Engineer: A tryptophan, with its broad indole ring, stands out near the start of the target chain. The target is an N6 adenine-specific DNA methyltransferase N-terminal domain-containing protein from Gammaproteobacteria, possibly just one domain of it, and the design is an 89-residue minibinder.

The target sequence: MNKQQLAAKIWESANQMRSKIEANEYKDYILGFIFYKYLSDQLVQFVTKEGMTSEDIKALAENDTETVEYIQNNLGYFIACDNLFSTWIDPTSDFDESNVRDALSAFSRLISPTYKKLFEGIFTTLETGLSKLGESAGKRTKAISDLLHLMGFEHQWNRKQR

The starting binder: QDLSTFDRLIELLPEATEILLQVLEELEEEEDEDEEEAEELKESLREAIRDLDEDKEDLRDFFEDDDDPDPQIRFVKVFKKLFRGGTRR

Backbone model:
């Protein structure tokens, strides 16, 4: 994707969200998604270092209590494969705005009890913003998807430049 | 090899700034159907860029002042400082 395509996507996304979002909330959305991406990528890095394969990561699920507790004890939180940032931007996934809301809700439920006060509420601004736009899910899904893909592209670009 | 969680946090802010700068640059170069709406978005992006630049120095000070030995915990505290849930001015 080149710079012109990127600008057009961000402009379209901002227009679709503008009437429901105050001017300075774009910073909060970007920071919130960057932070979620960081936690998501940190989990993938951790389990990969522990020896998990791509197939093992695809099997990460909330109902695998043993694996959930293992990861919680090491990281303080758990994110299932369906809720990983990389899953959201995967072109083969059926991404929907509800995936983001479900993931943030699941994150809150899956915080280790030891770290509850630390992680609790960190995504409240993001969840509130998504709830404010609940009437036009289709447009918001496209806008959020475009923003998430932009963030995935920029991350890979910055790694190449290092 | 040990990876510093704080070093990764510090890199996320430059990534966010770079994303916003690229968006701003493209909007300034593009012909625009709704010029007033485009100018409002550009100003919002400039404000966000300035806020992130100012926050970098506060981040470093807050992270260094925190006595928790776990860098990931210090990282989350720094993020919550930037992200004040409902109050942001």
């Amino acid at each position: 994707m080149n710079k012109q395509q990127l600008a057009a996507k961000i402009w379209e996304s901002a227009n679709q969200m503008r009437s429901k979002i105050e001017a300075n909330e774009y910073k909060d959305y970007i920071l919130g998604f960057i932070f979620y991406k960081y936690l998501s990528d940190q989990l993938v890095q951790f389990v990969t270092k522990e020896g998990m394969t791509s197939e093992d990561i695809k099997a990460l699920a909330e109902n695998d209590t043993e694996t959930v507790e293992y990861i919680q004890n090491n990281l303080g939180y758990f994110i299932a494969c369906d809720n990983l940032f990389s899953t959201w931007i995967d072109p083969t996934s059926d991404f929907d705005e509800s995936n983001v809301r479900d993931a943030l809700s699941a994150f809150s439920r899956l915080i280790s009890p030891t770290y509850k006060k630390l992680f609790e509420g960190i995504f409240t601004t993001l969840e509130t913003g998504l709830s404010k736009l609940g009437e036009s899910a289709g447009k918001r899904t496209k806008a959020i998807s475009d923003l998430l893909h932009l963030m995935g592209f920029e991350h890979q670009w910055n790694r190449k430049q290092r | 090899q040990d990876l510093s969680t704080f070093d990764r946090l510090i890199e996320l802010l430059p990534e966010a700034t770079e994303i916003l700068l690229q968006v701003l640059e493209e909007l300034e170069e593009e012909e625009d159907e709704d010029e007033e709406e485009a100018e409002e978005l550009k100003e919002s992006l400039r404000e966000a860029i300035r806020d992130l630049d100012e926050d970098k120095e506060d981040l470093r000070d807050f992270f260094e002042d925190d006595d928790d030995p776990d860098p990931q915990i210090r990282f989350v505290k720094v993020f919550k400082k930037l992200f004040r849930g409902g109050t942001r001015r």

Analyst: Nothing here is measured: all structures and binding effects are computational predictions. The starting binder has no reliable placement on the target. Each mutant is built on the incumbent, the best design so far, and compared with it.

Engineer: Does F83->D, in the binder's third helix, tend to improve or spoil binding?

Analyst: It is predicted to do neither. Neither the aromatic ring nor the acid gives a trustworthy pose, so there are no contacts to compare. F83 stays.

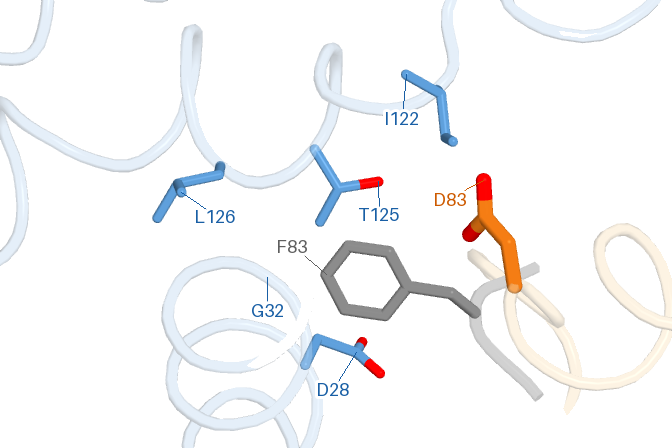
F83->D near target D28, G32 and I122, with the old side chain gray, the new one orange and target residues blue. Throughout, dashed lines are the polar contacts of just the one model drawn; the text goes by what most predictions agree on, which may be fewer bonds.

Engineer: Does L27->A, in the first helix, reduce affinity?

Analyst: No, it raises the predicted affinity, and this mutant becomes the incumbent. The binder now settles into a defined pose, with its A27 against the target's tryptophan, W11. A methyl group may fit beside that ring more readily than leucine's forked side chain.

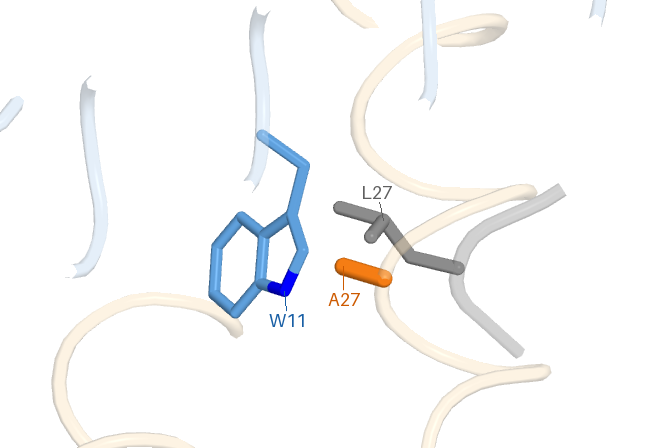
L27->A beside target W11.

Engineer: Is L41->I, in the second helix, likely to make the binder stickier?

Analyst: No, it is predicted to be less sticky, so L41 stays. Leucine rests on target W11, A14 and N15, while isoleucine leaves the pose uncertain. The two are equally large, but isoleucine branches next to the backbone, which may suit this helix and surface less well.

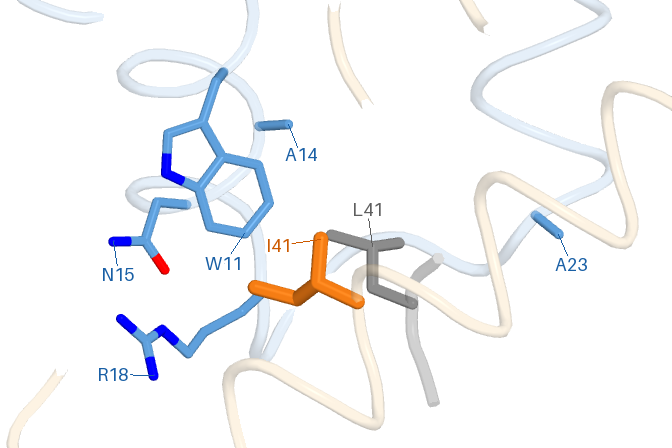
L41->I near target W11, A14 and N15.

Engineer: Do L20->A and A27->S in the first helix, with F83->L in the third, help or harm binding?

Analyst: They harm it in the prediction and are dropped. In the incumbent, L20 lies on target K27 and I30, A27 on target W11, and F83 on target D28, L31 and G32. The mutant has no dependable pose. Reduced nonpolar contact is a plausible cause, but no single edit can be blamed.

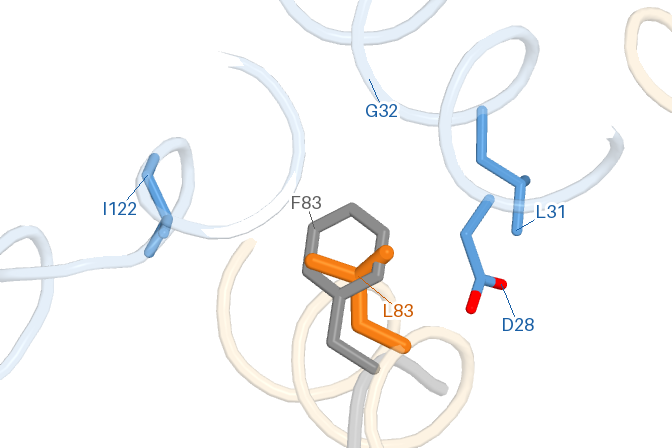
F83->L near target D28, L31 and G32.

Engineer: Does E18->R, in the first helix, lower affinity?

Analyst: Yes, the computed affinity falls, and E18 is kept. The glutamate has no consistent partner on the target, yet reversing its charge makes the whole pose uncertain. The contacts don't explain why.

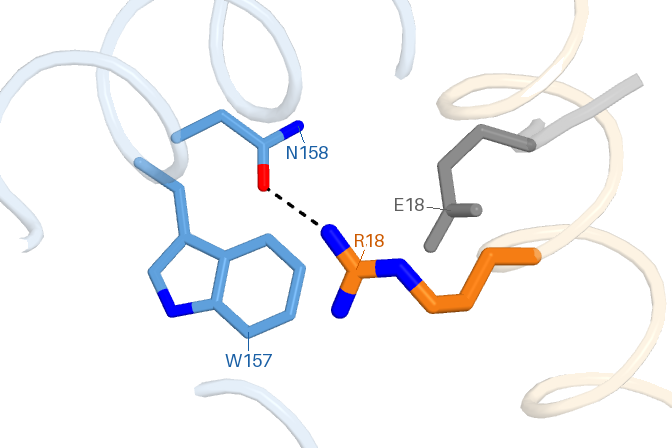
E18->R near target W157 and N158.

Engineer: Would E15->L in the first helix and F83->I in the third make it stickier?

Analyst: Yes, stickier by prediction, and both enter the incumbent. Binder E15 only grazes target I34 and N158, whereas leucine sits against target I34 and E154. Binder I83 keeps target D28 and L31 but gives up G32. Replacing an acid near the target's acidic E154 may help, though the edits aren't separated.

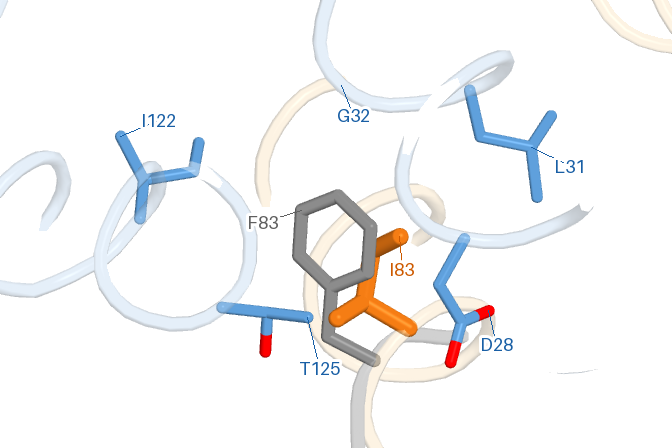
F83->I near target D28, L31 and G32.

Engineer: Does A16->L, in the first helix, tend to improve or spoil binding?

Analyst: It is predicted to spoil it badly, so A16 stays. Alanine touches target L31, and leucine adds I30 and I34. Some contacts appear elsewhere, but binder L20 leaves target K27 and I30, and binder Q72 loses its hydrogen bond to target Q42. The larger side chain probably crowds a spot that is already snug.

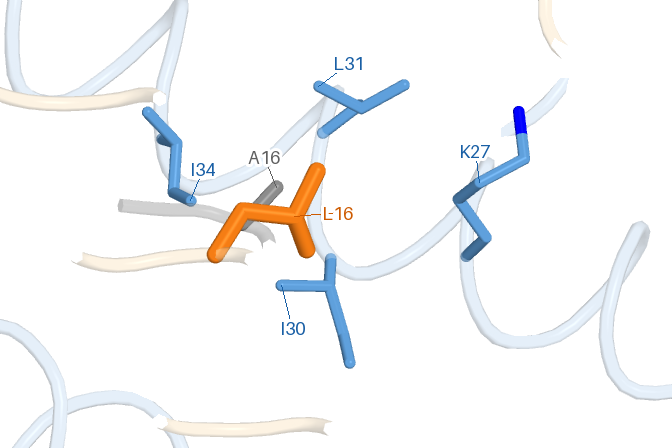
A16->L among target I30, L31 and I34.

Engineer: Do E11->R, I19->V and A27->V, all in the first helix, reduce affinity?

Analyst: Yes, they reduce the modelled affinity and are discarded. Binder position 11 goes from no stable contact to brushing target E154. Binder V19 keeps target I30 but trades I34 and M151 for L147 and L150, and binder V27 leaves target W11, only skimming L133. The pose moves, and binder L41 also comes off the tryptophan, though which edit drives this is unclear.

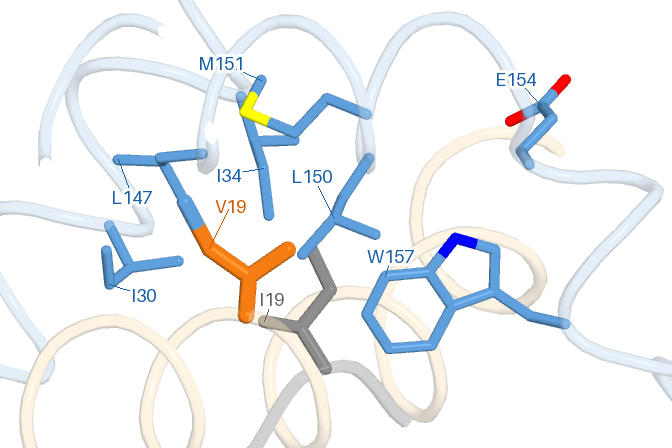
I19->V among target I30, I34, L147, L150 and M151.

Engineer: Is V76->I, in the third helix, likely to make it stickier?

Analyst: No, binding is expected to stay about the same, and V76 remains. Both side chains nestle against target F35, L118 and F119. This hydrophobic patch seems to accept the extra carbon without rewarding it.

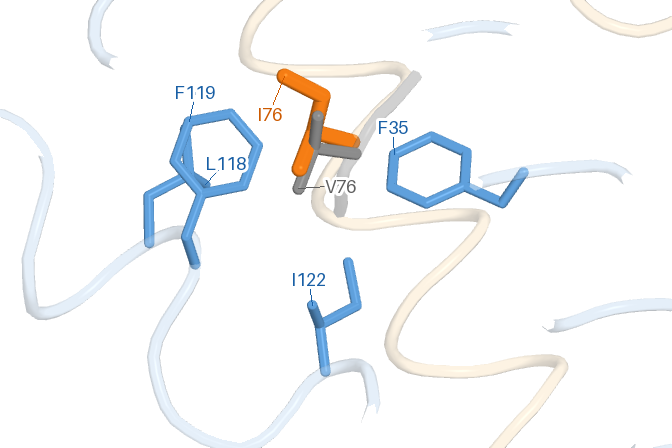
V76->I against target F35, L118 and F119.

Engineer: Do L12->E and Q22->N in the first helix, with L41->K in the second, improve or spoil binding?

Analyst: They spoil predicted binding, and the incumbent stands. Binder E12 keeps target I34 and gains a hydrogen bond to H155, but loses Y38. Binder N22 preserves the hydrogen bond to target E154. Binder K41 moves off target W11 and N15 onto R18, and binder K42 also leaves the tryptophan. Charged groups may be poor substitutes for leucines on aromatic rings, although the blame cannot be divided.

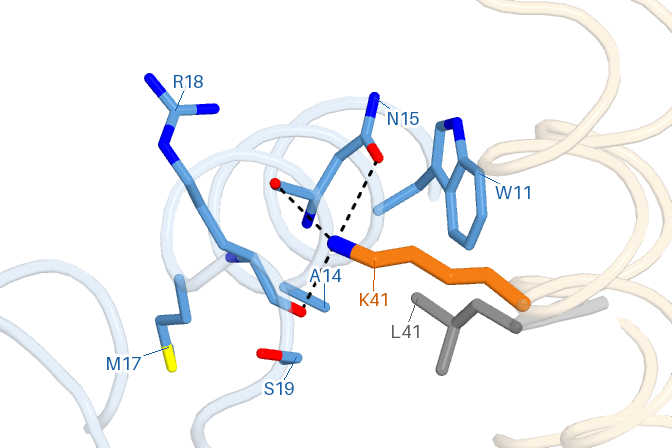
L41->K near target W11, N15 and R18.

Engineer: Does E11->F, in the first helix, reduce affinity?

Analyst: No, it leaves the predicted affinity about where it is, and binder E11 is retained. The glutamate has no regular contact, while phenylalanine reaches target W157, and binder E30 gains a hydrogen bond to target W11. New contacts evidently need not bring an advantage.

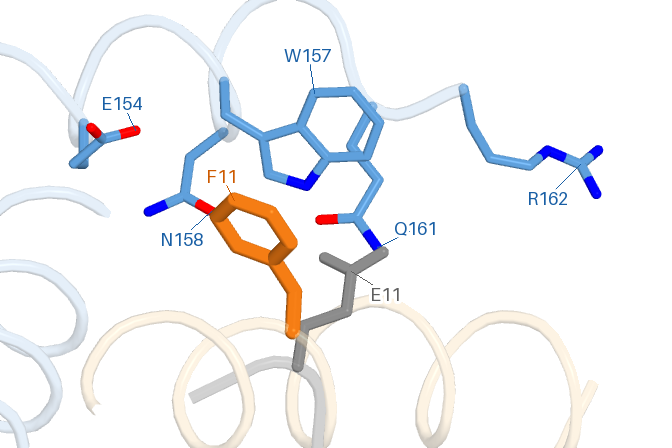
E11->F near target E154, W157 and R162.

Engineer: Are L45->F in the second helix and Q72->F in the third likely to make it stickier?

Analyst: Yes, likely stickier according to the prediction, and both are carried forward. Binder F45 meets target W11 and A23, as leucine does. Binder position 72 exchanges a hydrogen bond to target Q42 for packing against L39 and F119, and binder K80 gains a hydrogen bond to the backbone of target E120. Both rings find aromatic neighbours, which may explain the shared gain.

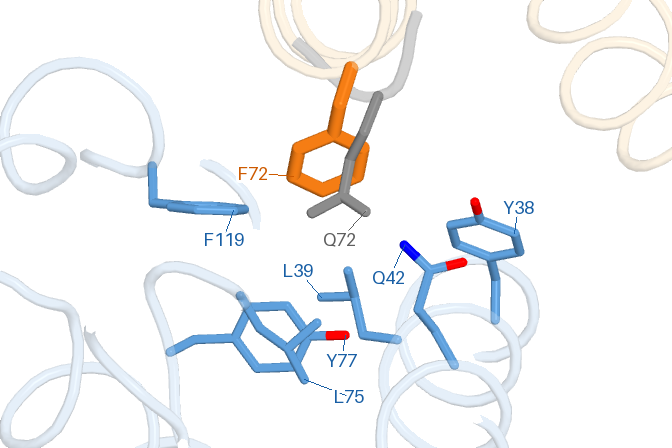
Q72->F among target L39, Q42 and F119.

Engineer: Do D32->Q, in a loop, and F75->V and F79->M, in the third helix, help or harm binding?

Analyst: They help in the prediction, making a new incumbent. Binder position 32 has no lasting contact either way. Binder position 75 switches from target F35 to Y38, and M79 keeps target F35 while giving up L31 and I122. Meanwhile, binder T5's backbone hydrogen-bonds to target Y38, binder R8 bonds to target Q42, and binder L12 reaches target H155. Slimmer side chains may let the first helix seat better, but the credit belongs to the set.

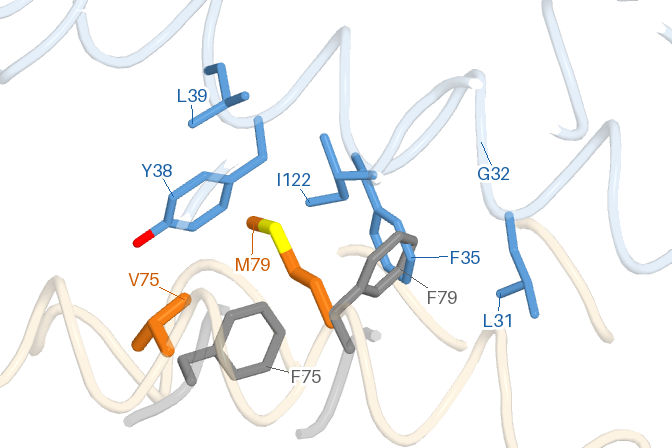
F79->M and F75->V near target L31, F35 and Y38.

Engineer: Do R8->H and L15->Y, both in the first helix, lower affinity?

Analyst: Yes, the expected affinity drops, and neither is kept. Histidine still rests on target Y38 but lacks arginine's hydrogen bond to Q42. Binder L15 lies on target E154 and H155; tyrosine loses H155, adds I34, M151 and W157, and hydrogen-bonds to the M151 backbone. Binder T5 and L9 both let go of target Y38, which may outweigh those gains.

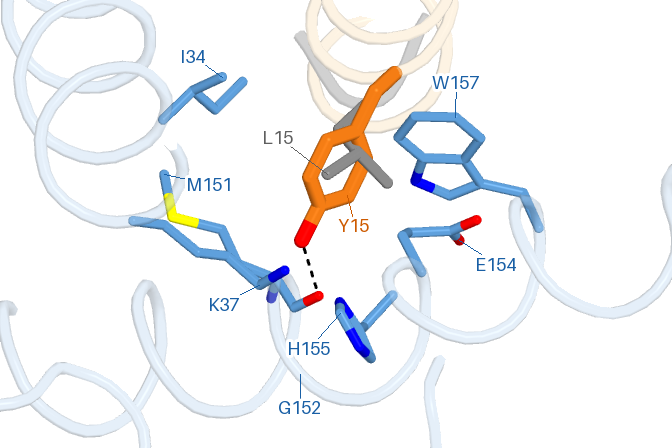
L15->Y among target I34, M151, E154, H155 and W157.

Engineer: Would A48->F in the second helix and F72->Y in the third make it stickier?

Analyst: No, it is predicted to be far less sticky, so both are rejected. Binder A48 fits against target A23, N24 and K27, while phenylalanine keeps only K27. Binder Y72 hydrogen-bonds to target Y77 and reaches L75, but loses Y115 and F119. The pose changes, pulling binder L12 and L15 off target H155. Either the added bulk or the added hydroxyl could be responsible.

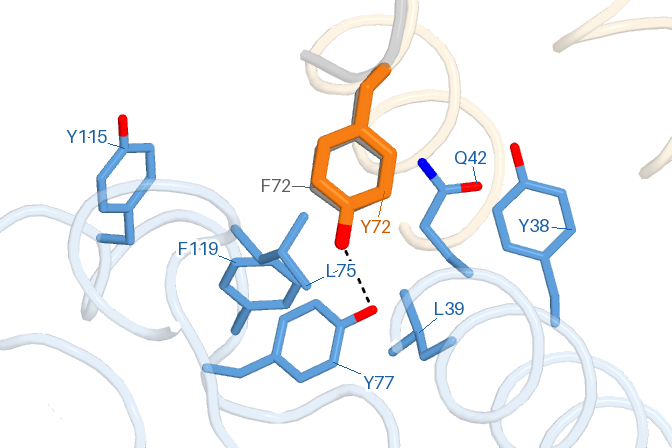
F72->Y among target L39, Y77, Y115 and F119.

Engineer: Does A27->F, in the first helix, tend to improve or spoil binding?

Analyst: Neither, as modelled, so binder A27 stays. The ring contacts target R18 instead of W11. Binder V23 and L41 leave the tryptophan, while binder E30 picks it up and binder F45 gains target Y26. These trades may cancel, so size alone doesn't decide what works here.

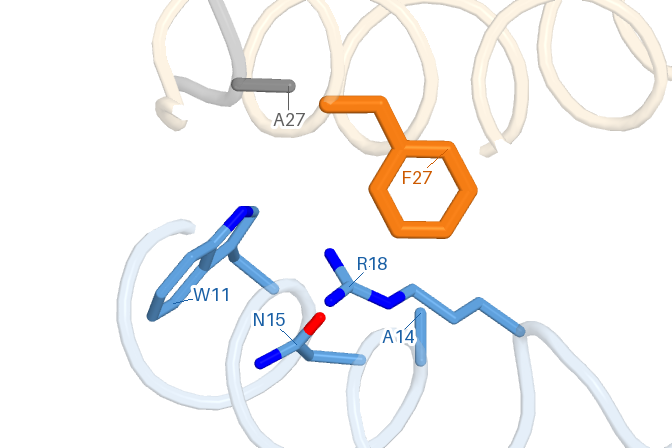
A27->F near target W11 and R18.

Engineer: Does T5->L, early in the first helix, reduce affinity?

Analyst: No, the predicted affinity rises, and the edit is kept. Both residues hydrogen-bond to target Y38 through the backbone, so the contacts don't account for the gain. Leucine's greater preference for helices might steady this segment.

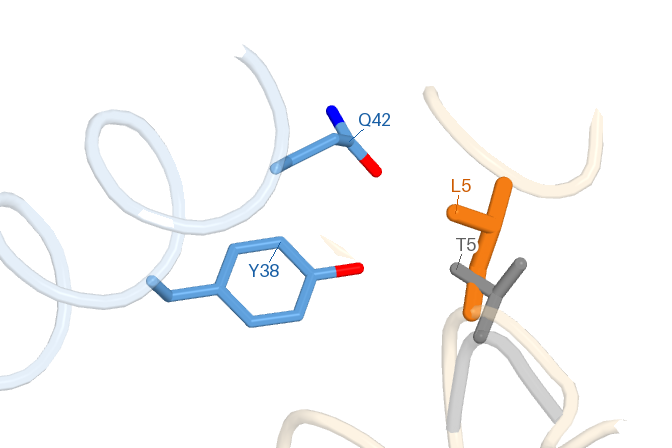
T5->L near target Y38 and Q42.

Engineer: Which design comes out best?

Analyst: That mutant, with a confident interface and far better predicted binding than the start. It carries T5->L, E15->L, L27->A, D32->Q, L45->F, Q72->F, F75->V, F79->M and F83->I.

Its sequence: QDLSLFDRLIELLPLATEILLQVLEEAEEEEQEDEEEAEELKESFREAIRDLDEDKEDLRDFFEDDDDPDPFIRVVKVMKKLIRGGTRR

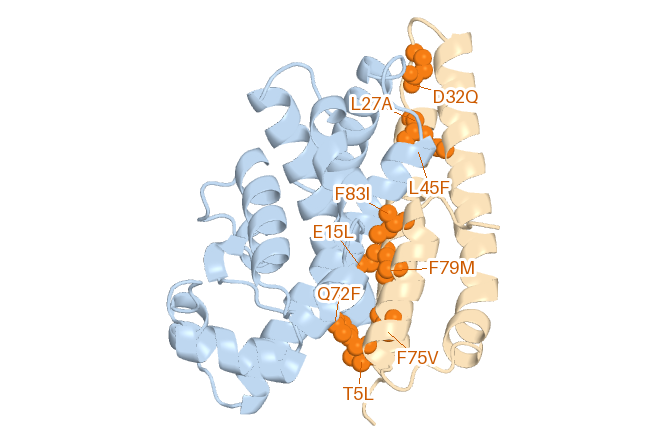
The whole final complex, with the target pale blue, the binder pale orange and side chains that differ from the start as orange spheres.

Engineer: So what does this target want from a binder?

Analyst: The predictions favor mainly nonpolar side chains of well-matched shape. Target W11 is surrounded by binder V23, A27, L41 and F45, with alanine preferred to leucine at 27 and leucine to isoleucine at 41. The target's hydrophobic surface of L31, F35, L39, Y115, L118 and F119 takes the binder's third helix, through an aromatic F72 and the slimmer V76, M79 and I83.

Target Y38 gathers binder R8, L9, L12 and V75, plus a backbone hydrogen bond from L5. Binder L15 covers target E154 and H155, and binder I19 and L20 meet target I30. Among the polar contacts, binder D34 and E37 form salt bridges with target R18, and binder E11 with target R162.

The predictions argue against leucine in place of the binder's small A16, and against arginine at binder position 18. Less certainly, since those edits come in groups, they disfavor charges at binder positions 12 and 41, bulk at 48, and tyrosine at 15 or 72. They favor keeping the existing packing intact over adding contacts that displace it.